Shaping an antibody against the flavin enzyme RibF

An arginine in a loop of the target sits among the antibody's tyrosines, its charge paired with an aspartate. It belongs to RibF, the putative bifunctional riboflavin kinase/FMN adenylyltransferase of Geobacillus thermodenitrificans. Every structure and every verdict on binding here comes from computation, not experiment.

Target sequence: MKVHEANQGLTLPGSVVAIGAFDGVHQGHQAVLRQAVERSRQLGVESVAYTIDPPPRCRFQGSRMLTTLQEKLDRFAVLGLNHAVVAHFDERYAARRVDAFIRELTALNPREVIVGQDFRFGRNREGDVALLRRHFPVRIVQTVCCADGQRISSTRIRELIERGEWEQSTVLLGWPLSS

Starting antibody Fv: VH: QVQLQQWGAGLLKPSETLSLTCAVYGGSISSYYWSWIRQPPGKGLEWIGYIYYSGSTDYNPSLKSRVTISVDTSKNQFSLKLNSVTAADTAVYYCARDWGEYAFDIWGQGSLVTVSS VL: DIQMTQSPTSLSASVGDRVTITCRASQGISSWLTWYQQKPEKAPKSLIYAASSLQSGVPSRFSGSGSGTDFTLTISSLQPEDFATYYCQQYYDYPWTFGQGTRLEIK

The two are predicted to dock like this:
Amino acid sequence: MKVHEANQGLTLPGSVVAIGAFDGVHQGHQAVLRQAVERSRQLGVESVAYTIDPPPRCRFQGSRMLTTLQEKLDRFAVLGLNHAVVAHFDERYAARRVDAFIRELTALNPREVIVGQDFRFGRNREGDVALLRRHFPVRIVQTVCCADGQRISSTRIRELIERGEWEQSTVLLGWPLSS
Amino acid sequence: QVQLQQWGAGLLKPSETLSLTCAVYGGSISSYYWSWIRQPPGKGLEWIGYIYYSGSTDYNPSLKSRVTISVDTSKNQFSLKLNSVTAADTAVYYCARDWGEYAFDIWGQGSLVTVSS
Amino acid sequence: DIQMTQSPTSLSASVGDRVTITCRASQGISSWLTWYQQKPEKAPKSLIYAASSLQSGVPSRFSGSGSGTDFTLTISSLQPEDFATYYCQQYYDYPWTFGQGTRLEIK
Repeated sequence: MKVHEANQGLTLPGSVVAIGAFDGVHQGHQAVLRQAVERSRQLGVESVAYTIDPPPRCRFQGSRMLTTLQEKLDRFAVLGLNHAVVAHFDERYAARRVDAFIRELTALNPREVIVGQDFRFGRNREGDVALLRRHFPVRIVQTVCCADGQRISSTRIRELIERGEWEQSTVLLGWPLSS
Repeated sequence: QVQLQQWGAGLLKPSETLSLTCAVYGGSISSYYWSWIRQPPGKGLEWIGYIYYSGSTDYNPSLKSRVTISVDTSKNQFSLKLNSVTAADTAVYYCARDWGEYAFDIWGQGSLVTVSS
Repeated sequence: DIQMTQSPTSLSASVGDRVTITCRASQGISSWLTWYQQKPEKAPKSLIYAASSLQSGVPSRFSGSGSGTDFTLTISSLQPEDFATYYCQQYYDYPWTFGQGTRLEIK
């Protein structure tokens, strides 16, 4: 897997791009990322994980990251992603225009862009899925639930870890607990 | 097919307010950024600022204290105000469509604004 | 601010010549550079966007190359209508900035 910074101008002849914070690369994230890998093989193009580091919730709300950046990238590699594009999340990145994000994606020549239900981007969250669909084919991935019907999320996994419920946190995460 | 037409006062005295309007024809103002750029006679180009059709703005730090850009989506227009002008503000002023893939792909015809000494 | 420096500031050439104009950014801008042509008393016209992509309706004798900090506009066979001033512009980071211009004159 090749790793790039978002501003380094990666250009591809075609891609499938999954976008998210992917904190912990939990089983819900793995469903998204495996779909990106599968779709890219079907279309004869490369797979890309576009990820934000640190996650916005960790920056603004003080939430702990489930993984370091390197641990997240290693998990992407295990899942079979061809590329990771890392966007450093800070005040400057959060103030960027919506077209700056569209421009970065355009260079990847996406045949398909995979995002979550509530995906927003750009300054003041002015970018949404409708804007993204004007430029690219977009697939929305639905919330992934565990066997008991509860939602798999980084927030829930952090809560389980804080309560010492290691076995269930590992089941939802799909990786050994680390660092 | 998209065209920009601009108008406003061409001769000002020092301390007056520059005011220009740009209308969008053959397309919608929605879902784009809209910029103002100026060019002093015989000189290069300087970006003044932009507005998003939703109302969000950003300005060149060199002008930020004096500039206001506004949008009227119902009229398919956006405008520039520059307060407290001096002779240094004498330039041709352009409106332009602004999008991150193409930069400024469509320009207005230009408006010469002269500030008397 | 990202400073854009064009070279040369002016250039004399004959019809049919191959012309090369360069633009250097004070820091890396990836491929986010546009070339404009401006004739006297006219608005600038976009020629090349994203360093190398030809704008619709622009003749194929125009080409752009480069990434990072060093960029080139090439006119493969100069035509009478190509005598103009050429500007580069970065759109990598705010504020947007332009090169000082290159004036291309008939020899």

Antibody residues are marked heavy or light and numbered sequentially along each chain. That arginine, target Arg97, lies against heavy Tyr33, heavy Tyr50 and light Tyr94 and forms a salt bridge with heavy Asp98. Elsewhere, heavy Ser54 and Ser56 hydrogen-bond to target Glu126, and light Trp32 rests on target Arg103. This design begins as the current lead, against which each candidate is judged.

Q: What do heavy p.Ile29Phe, p.Ser31Gly and p.Asp58Asn do together?

A: They are predicted to be strongly deleterious. In the current lead, heavy Ser31 hydrogen-bonds to target Arg134, heavy Asp58 grazes target Arg123, and heavy Ile29 has no lasting contact. Glycine removes a hydroxyl and asparagine a charge, but the candidate cannot be placed reliably on the target, so the cause is uncertain.

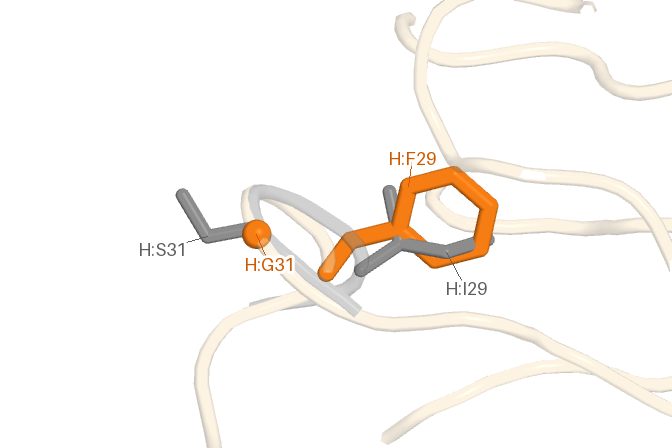
Heavy p.Ser31Gly and p.Ile29Phe, with the old binder overlaid on the new pose; old side chains are gray, new ones orange, and target residues, none near enough to draw here, blue. Here and below, any dashes link polar atoms that lie close in one sampled model; a bond that most other predictions lack is treated as absent in the text.

Q: How does heavy p.Asp58Asn fare with light p.Ser53Tyr?

A: This is a far poorer predicted binder. Light Ser53 has no regular target partner to lose, and heavy Asp58 only brushes target Arg123. With no dependable model of the new complex, contacts do not explain the drop.

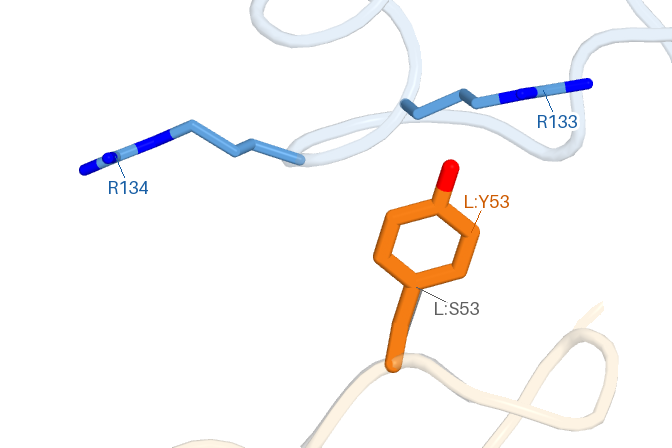
Light p.Ser53Tyr with target Arg133 and Arg134, the old binder overlaid on the new pose.

Q: And heavy p.Tyr52Phe with heavy p.Asp58Asn?

A: The pair is expected to hurt badly. Heavy Tyr52 lies against target Glu126, and phenylalanine keeps the ring but lacks the hydroxyl, perhaps making a less suitable neighbour for a carboxylate. The new binding position is uncertain, however, and the asparagine could equally be responsible.

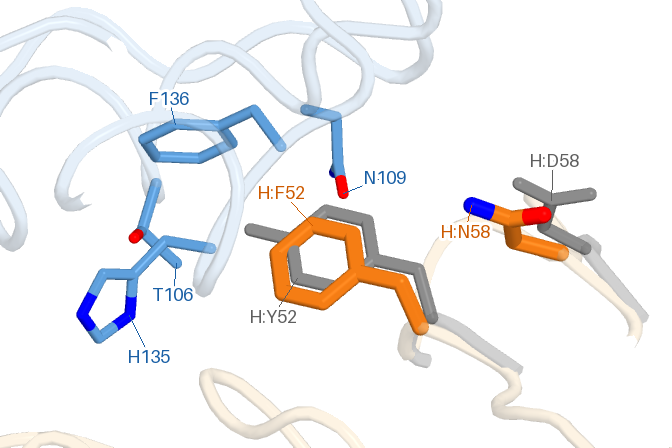
Heavy p.Tyr52Phe and p.Asp58Asn with target Thr106, Asn109, His135 and Phe136, the old binder overlaid on the new pose.

Q: What about just heavy p.Ser31Gly and p.Asp58Asn?

A: They are predicted to diminish binding sharply. Heavy Gly31 only skims target Arg134, where serine makes a hydrogen bond, and heavy Asn58 grazes target Arg123 as aspartate does. The backbone of light Tyr91 also loses its hydrogen bond to target Arg103. Heavy Tyr52 and Trp99 gain packing against target Val98, and light Trp96 against target Arg97, but this apparently cannot offset the lost bonds and charge.

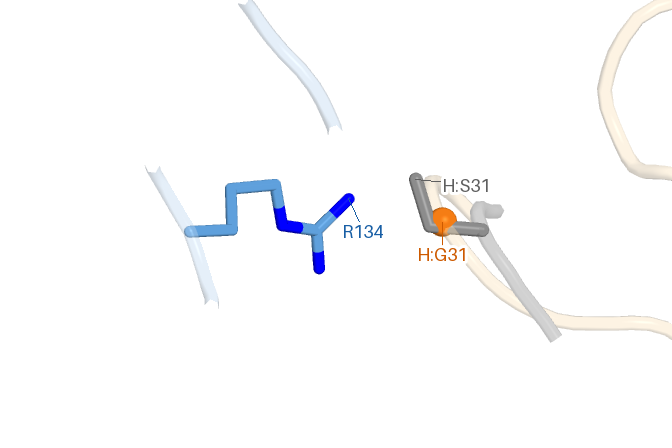
Heavy p.Ser31Gly with target Arg134.

Q: Suppose heavy p.Asp58Asn comes with heavy p.Ala103Pro and p.Ile106Tyr?

A: The combination is predicted to be highly deleterious. Neither heavy Ala103 nor Ile106, both in CDR-H3, steadily touches the target, and the candidate finds no convincing placement. Proline may distort the loop, but every candidate so far shares the asparagine, which suggests that the negative charge near target Arg123 matters.

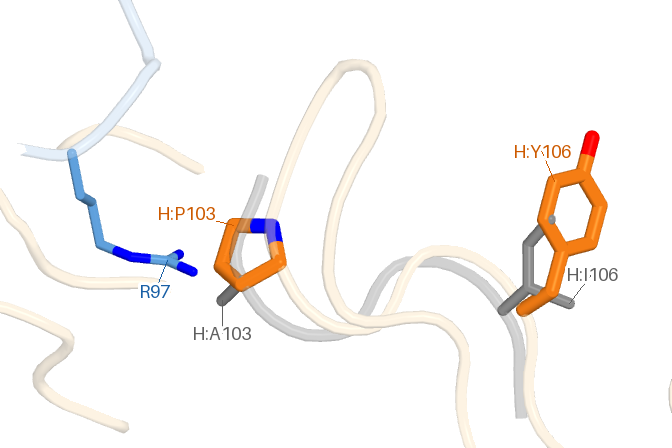
Heavy p.Ala103Pro and p.Ile106Tyr with target Arg97, the old binder overlaid on the new pose.

Q: What follows from heavy p.Gly27Asp and light p.Tyr92Asp?

A: They are expected to help, and both enter the current lead. Light position 92, in CDR-L3, trades packing against target Asn7 for a faint touch on target Arg103, while heavy Tyr52 gains contact with target Val98. Heavy position 27 has no steady contact before or after. Added negative charge may suit this arginine-rich site, though neither change can be credited alone.

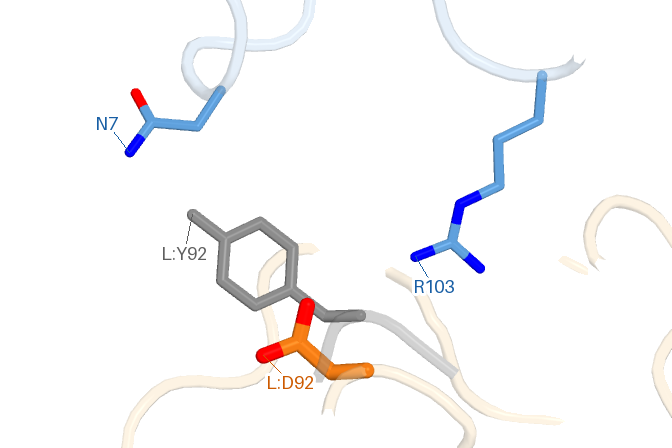
Light p.Tyr92Asp with target Asn7 and Arg103.

Q: How do heavy p.Asp27Gly, p.Ser31Tyr and p.Tyr53His compare?

A: They give a much poorer predicted binder. Of the residues replaced, only heavy Ser31 holds the target, through a backbone hydrogen bond to its Arg134. The new arrangement is too uncertain to read, so the lost charge is only one possible cause.

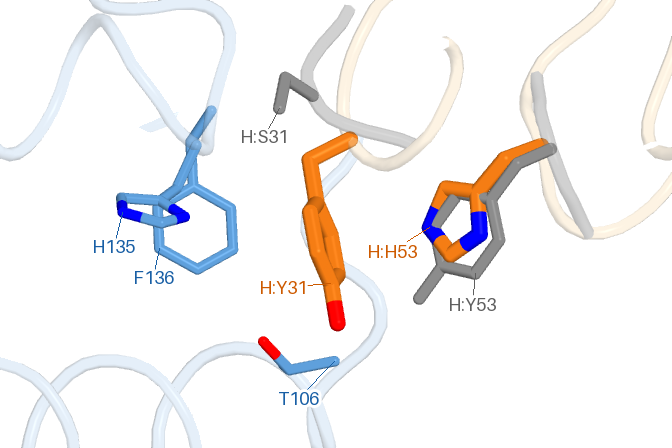
Heavy p.Ser31Tyr and p.Tyr53His with target Thr106, His135 and Phe136, the old binder overlaid on the new pose.

Q: What of heavy p.Ser31Gln with light p.Trp32Asp?

A: This is predicted to diminish binding greatly. Heavy Ser31 bonds to target Arg134 and light Trp32 lies against target Arg103, but their replacements cannot be located with confidence. Aspartate might pair with arginine, yet it lacks tryptophan's broad face, which may be the costlier loss. The glutamine could also contribute.

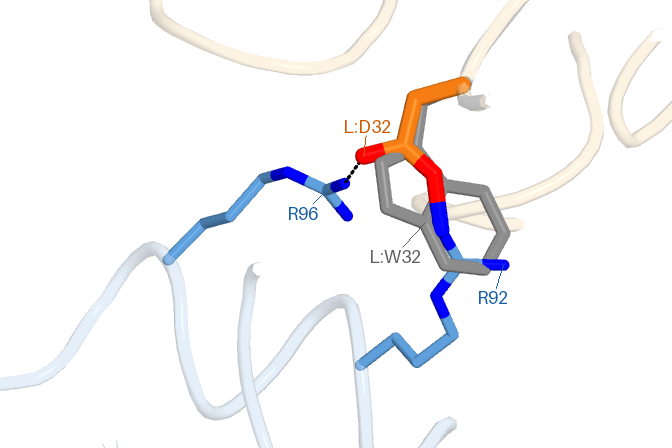
Light p.Trp32Asp with target Arg92 and Arg96, the old binder overlaid on the new pose.

Q: And heavy p.Asp27Gly together with heavy p.Asp58Asn?

A: They are expected to hurt severely. Heavy Asp27 has no lasting contact, heavy Asp58 just reaches target Arg123, and no trustworthy complex emerges without them. Both changes remove negative charge, plausibly weakening longer-range attraction to the site's arginines.

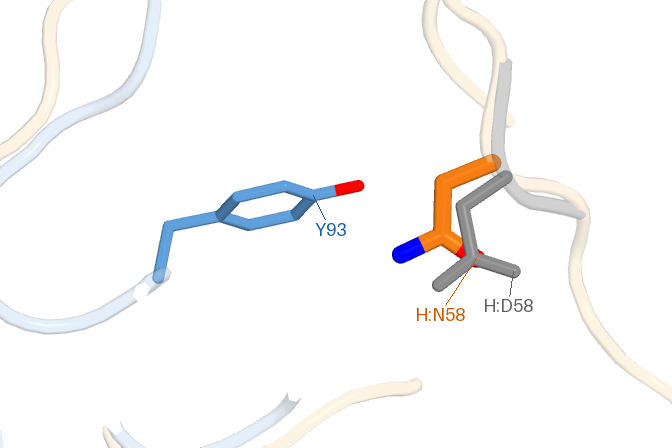
Heavy p.Asp58Asn with target Tyr93, the old binder overlaid on the new pose.

Q: What happens with heavy p.Ser31Tyr, p.Tyr53His and p.Glu101Leu, plus light p.Gln89Leu?

A: The set is predicted to boost binding, and all four join the current lead. In CDR-H3, heavy Leu101 settles against target Arg103 and Thr106, which glutamate only brushes, probably because leucine suits the nonpolar parts of these helix side chains. Heavy Tyr31 lies against target Arg134 in place of the backbone hydrogen bond. Heavy Ser54 gains packing with target Glu126, and heavy Trp99 with target Val98. Heavy position 53 and light position 89 remain without steady contacts. No change is isolated, and heavy Tyr31 and His53 also occur in a much poorer candidate above, so context seems to matter.

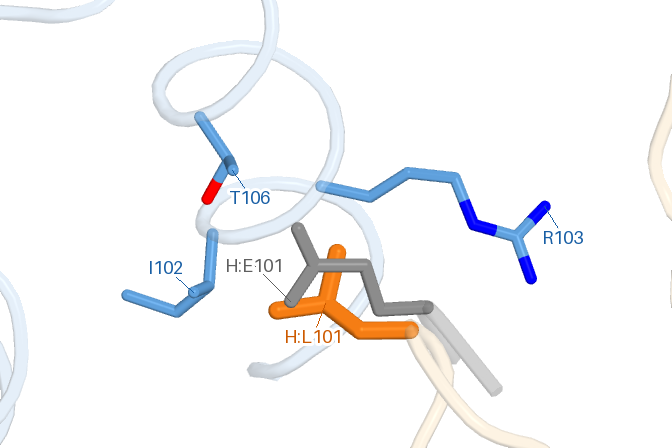
Heavy p.Glu101Leu with target Ile102, Arg103 and Thr106.

Q: Where do heavy p.Leu101Phe, light p.Ser30His and light p.Ala50Lys take us?

A: To a poorer predicted binder. Heavy Phe101 keeps leucine's partners and adds target Ala107. The light positions, previously unengaged, now reach the target: light His30 meets target Asn7, and light Lys50 hydrogen-bonds to target Thr11 and the backbone of target Gly9. Light Asp92 also gains a salt bridge to target Arg103. However, heavy Ser54 and Trp99 lose their newly gained packing, so contacts at the rim may come at the expense of the central fit.

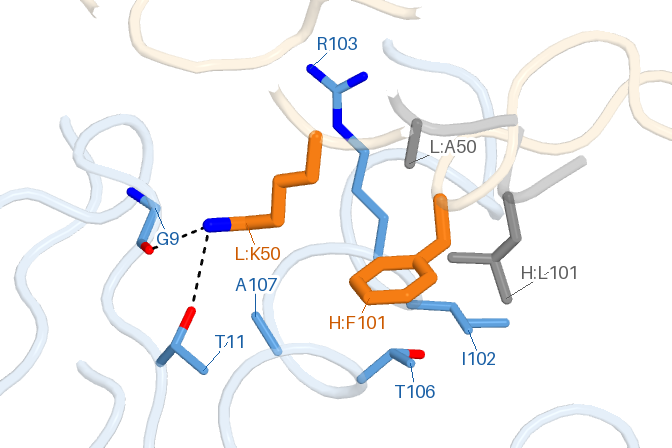
Heavy p.Leu101Phe and light p.Ala50Lys with target Gly9, Thr11, Arg103, Thr106 and Ala107.

Q: What do heavy p.Ser56Thr and light p.Ser30Arg bring?

A: They are predicted to be neutral, and the current lead stands. Heavy Thr56 keeps serine's hydrogen bond to target Glu126, adds one to target Asn124 and leans on target Arg123. Light Asp92 pairs with target Arg103, but light Arg30, replacing an unengaged serine, puts a positive charge beside that same arginine. Gains and repulsion may cancel.

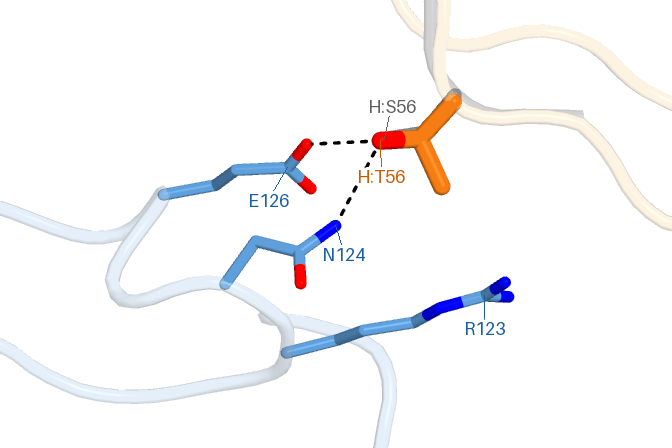
Heavy p.Ser56Thr with target Arg123, Asn124 and Glu126.

Q: What does light p.Gly28Asp do alone?

A: It is expected to make little difference and is not kept. Neither residue steadily contacts the target. Heavy Ser56 gains a hydrogen bond to target Asn124 and light Asp92 a salt bridge to target Arg103, while heavy Leu101 slips off target Thr106. Extra negative charge apparently does not help everywhere.

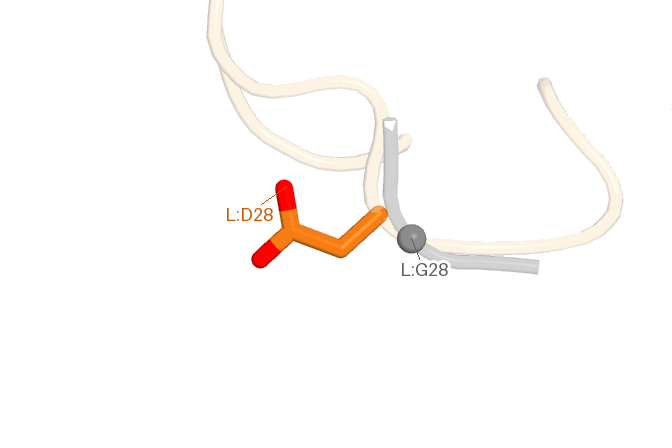
Light p.Gly28Asp, with no target residue near enough to draw.

Q: And heavy p.Ile106Tyr alone?

A: It is predicted to be beneficial and joins the current lead. Neither side chain has a steady target contact, so contacts do not explain the gain; tyrosine might support the base of CDR-H3. The earlier loss involving this change probably owes more to its companions.

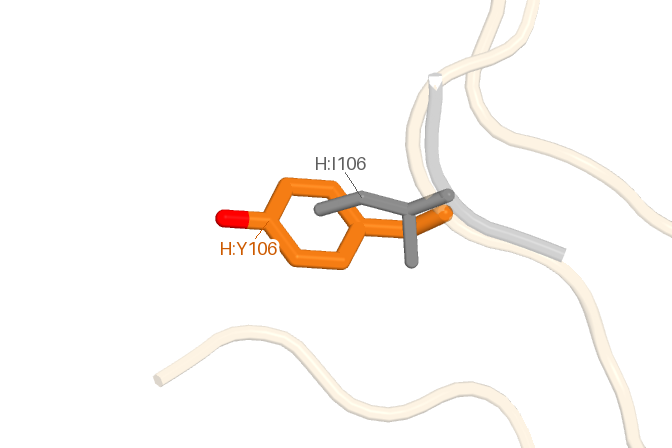
Heavy p.Ile106Tyr, with no target residue near enough to draw.

This last candidate is the best overall, a far better predicted binder than the start, with a confidently modelled interface. It carries heavy p.Gly27Asp, p.Ser31Tyr, p.Tyr53His, p.Glu101Leu and p.Ile106Tyr, with light p.Gln89Leu and p.Tyr92Asp.

Final antibody Fv: VH: QVQLQQWGAGLLKPSETLSLTCAVYGDSISYYYWSWIRQPPGKGLEWIGYIYHSGSTDYNPSLKSRVTISVDTSKNQFSLKLNSVTAADTAVYYCARDWGLYAFDYWGQGSLVTVSS VL: DIQMTQSPTSLSASVGDRVTITCRASQGISSWLTWYQQKPEKAPKSLIYAASSLQSGVPSRFSGSGSGTDFTLTISSLQPEDFATYYCLQYDDYPWTFGQGTRLEIK

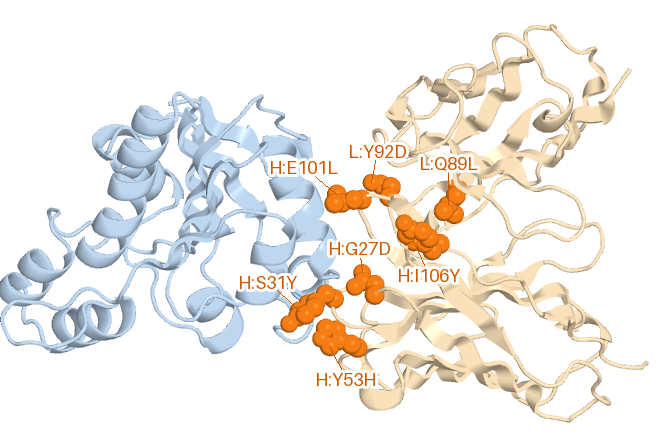
The whole final complex, target pale blue and binder pale orange, with side chains that differ from the start as orange spheres.

What, then, does this target want? The predictions favor broad side chains against its arginines: heavy Tyr33, heavy Tyr50 and light Tyr94 around target Arg97, with heavy Asp98 supplying the countercharge; light Trp32 and heavy Leu101 against target Arg103; and heavy Tyr31 against target Ala130, Leu131 and Arg134. Heavy Trp99 covers target Val98, Asp99, Leu131 and His135, while small hydroxyl side chains at heavy positions 54 and 56 bond to target Glu126.

Beyond the close contacts, the predictions favor tyrosine at heavy 106 and, less certainly, aspartate at heavy 27, heavy 58 and light 92. They argue against asparagine at heavy 58, aspartate in place of light Trp32, and bulkier rim residues that cost central packing, although each of these warnings rests on changes made in combination.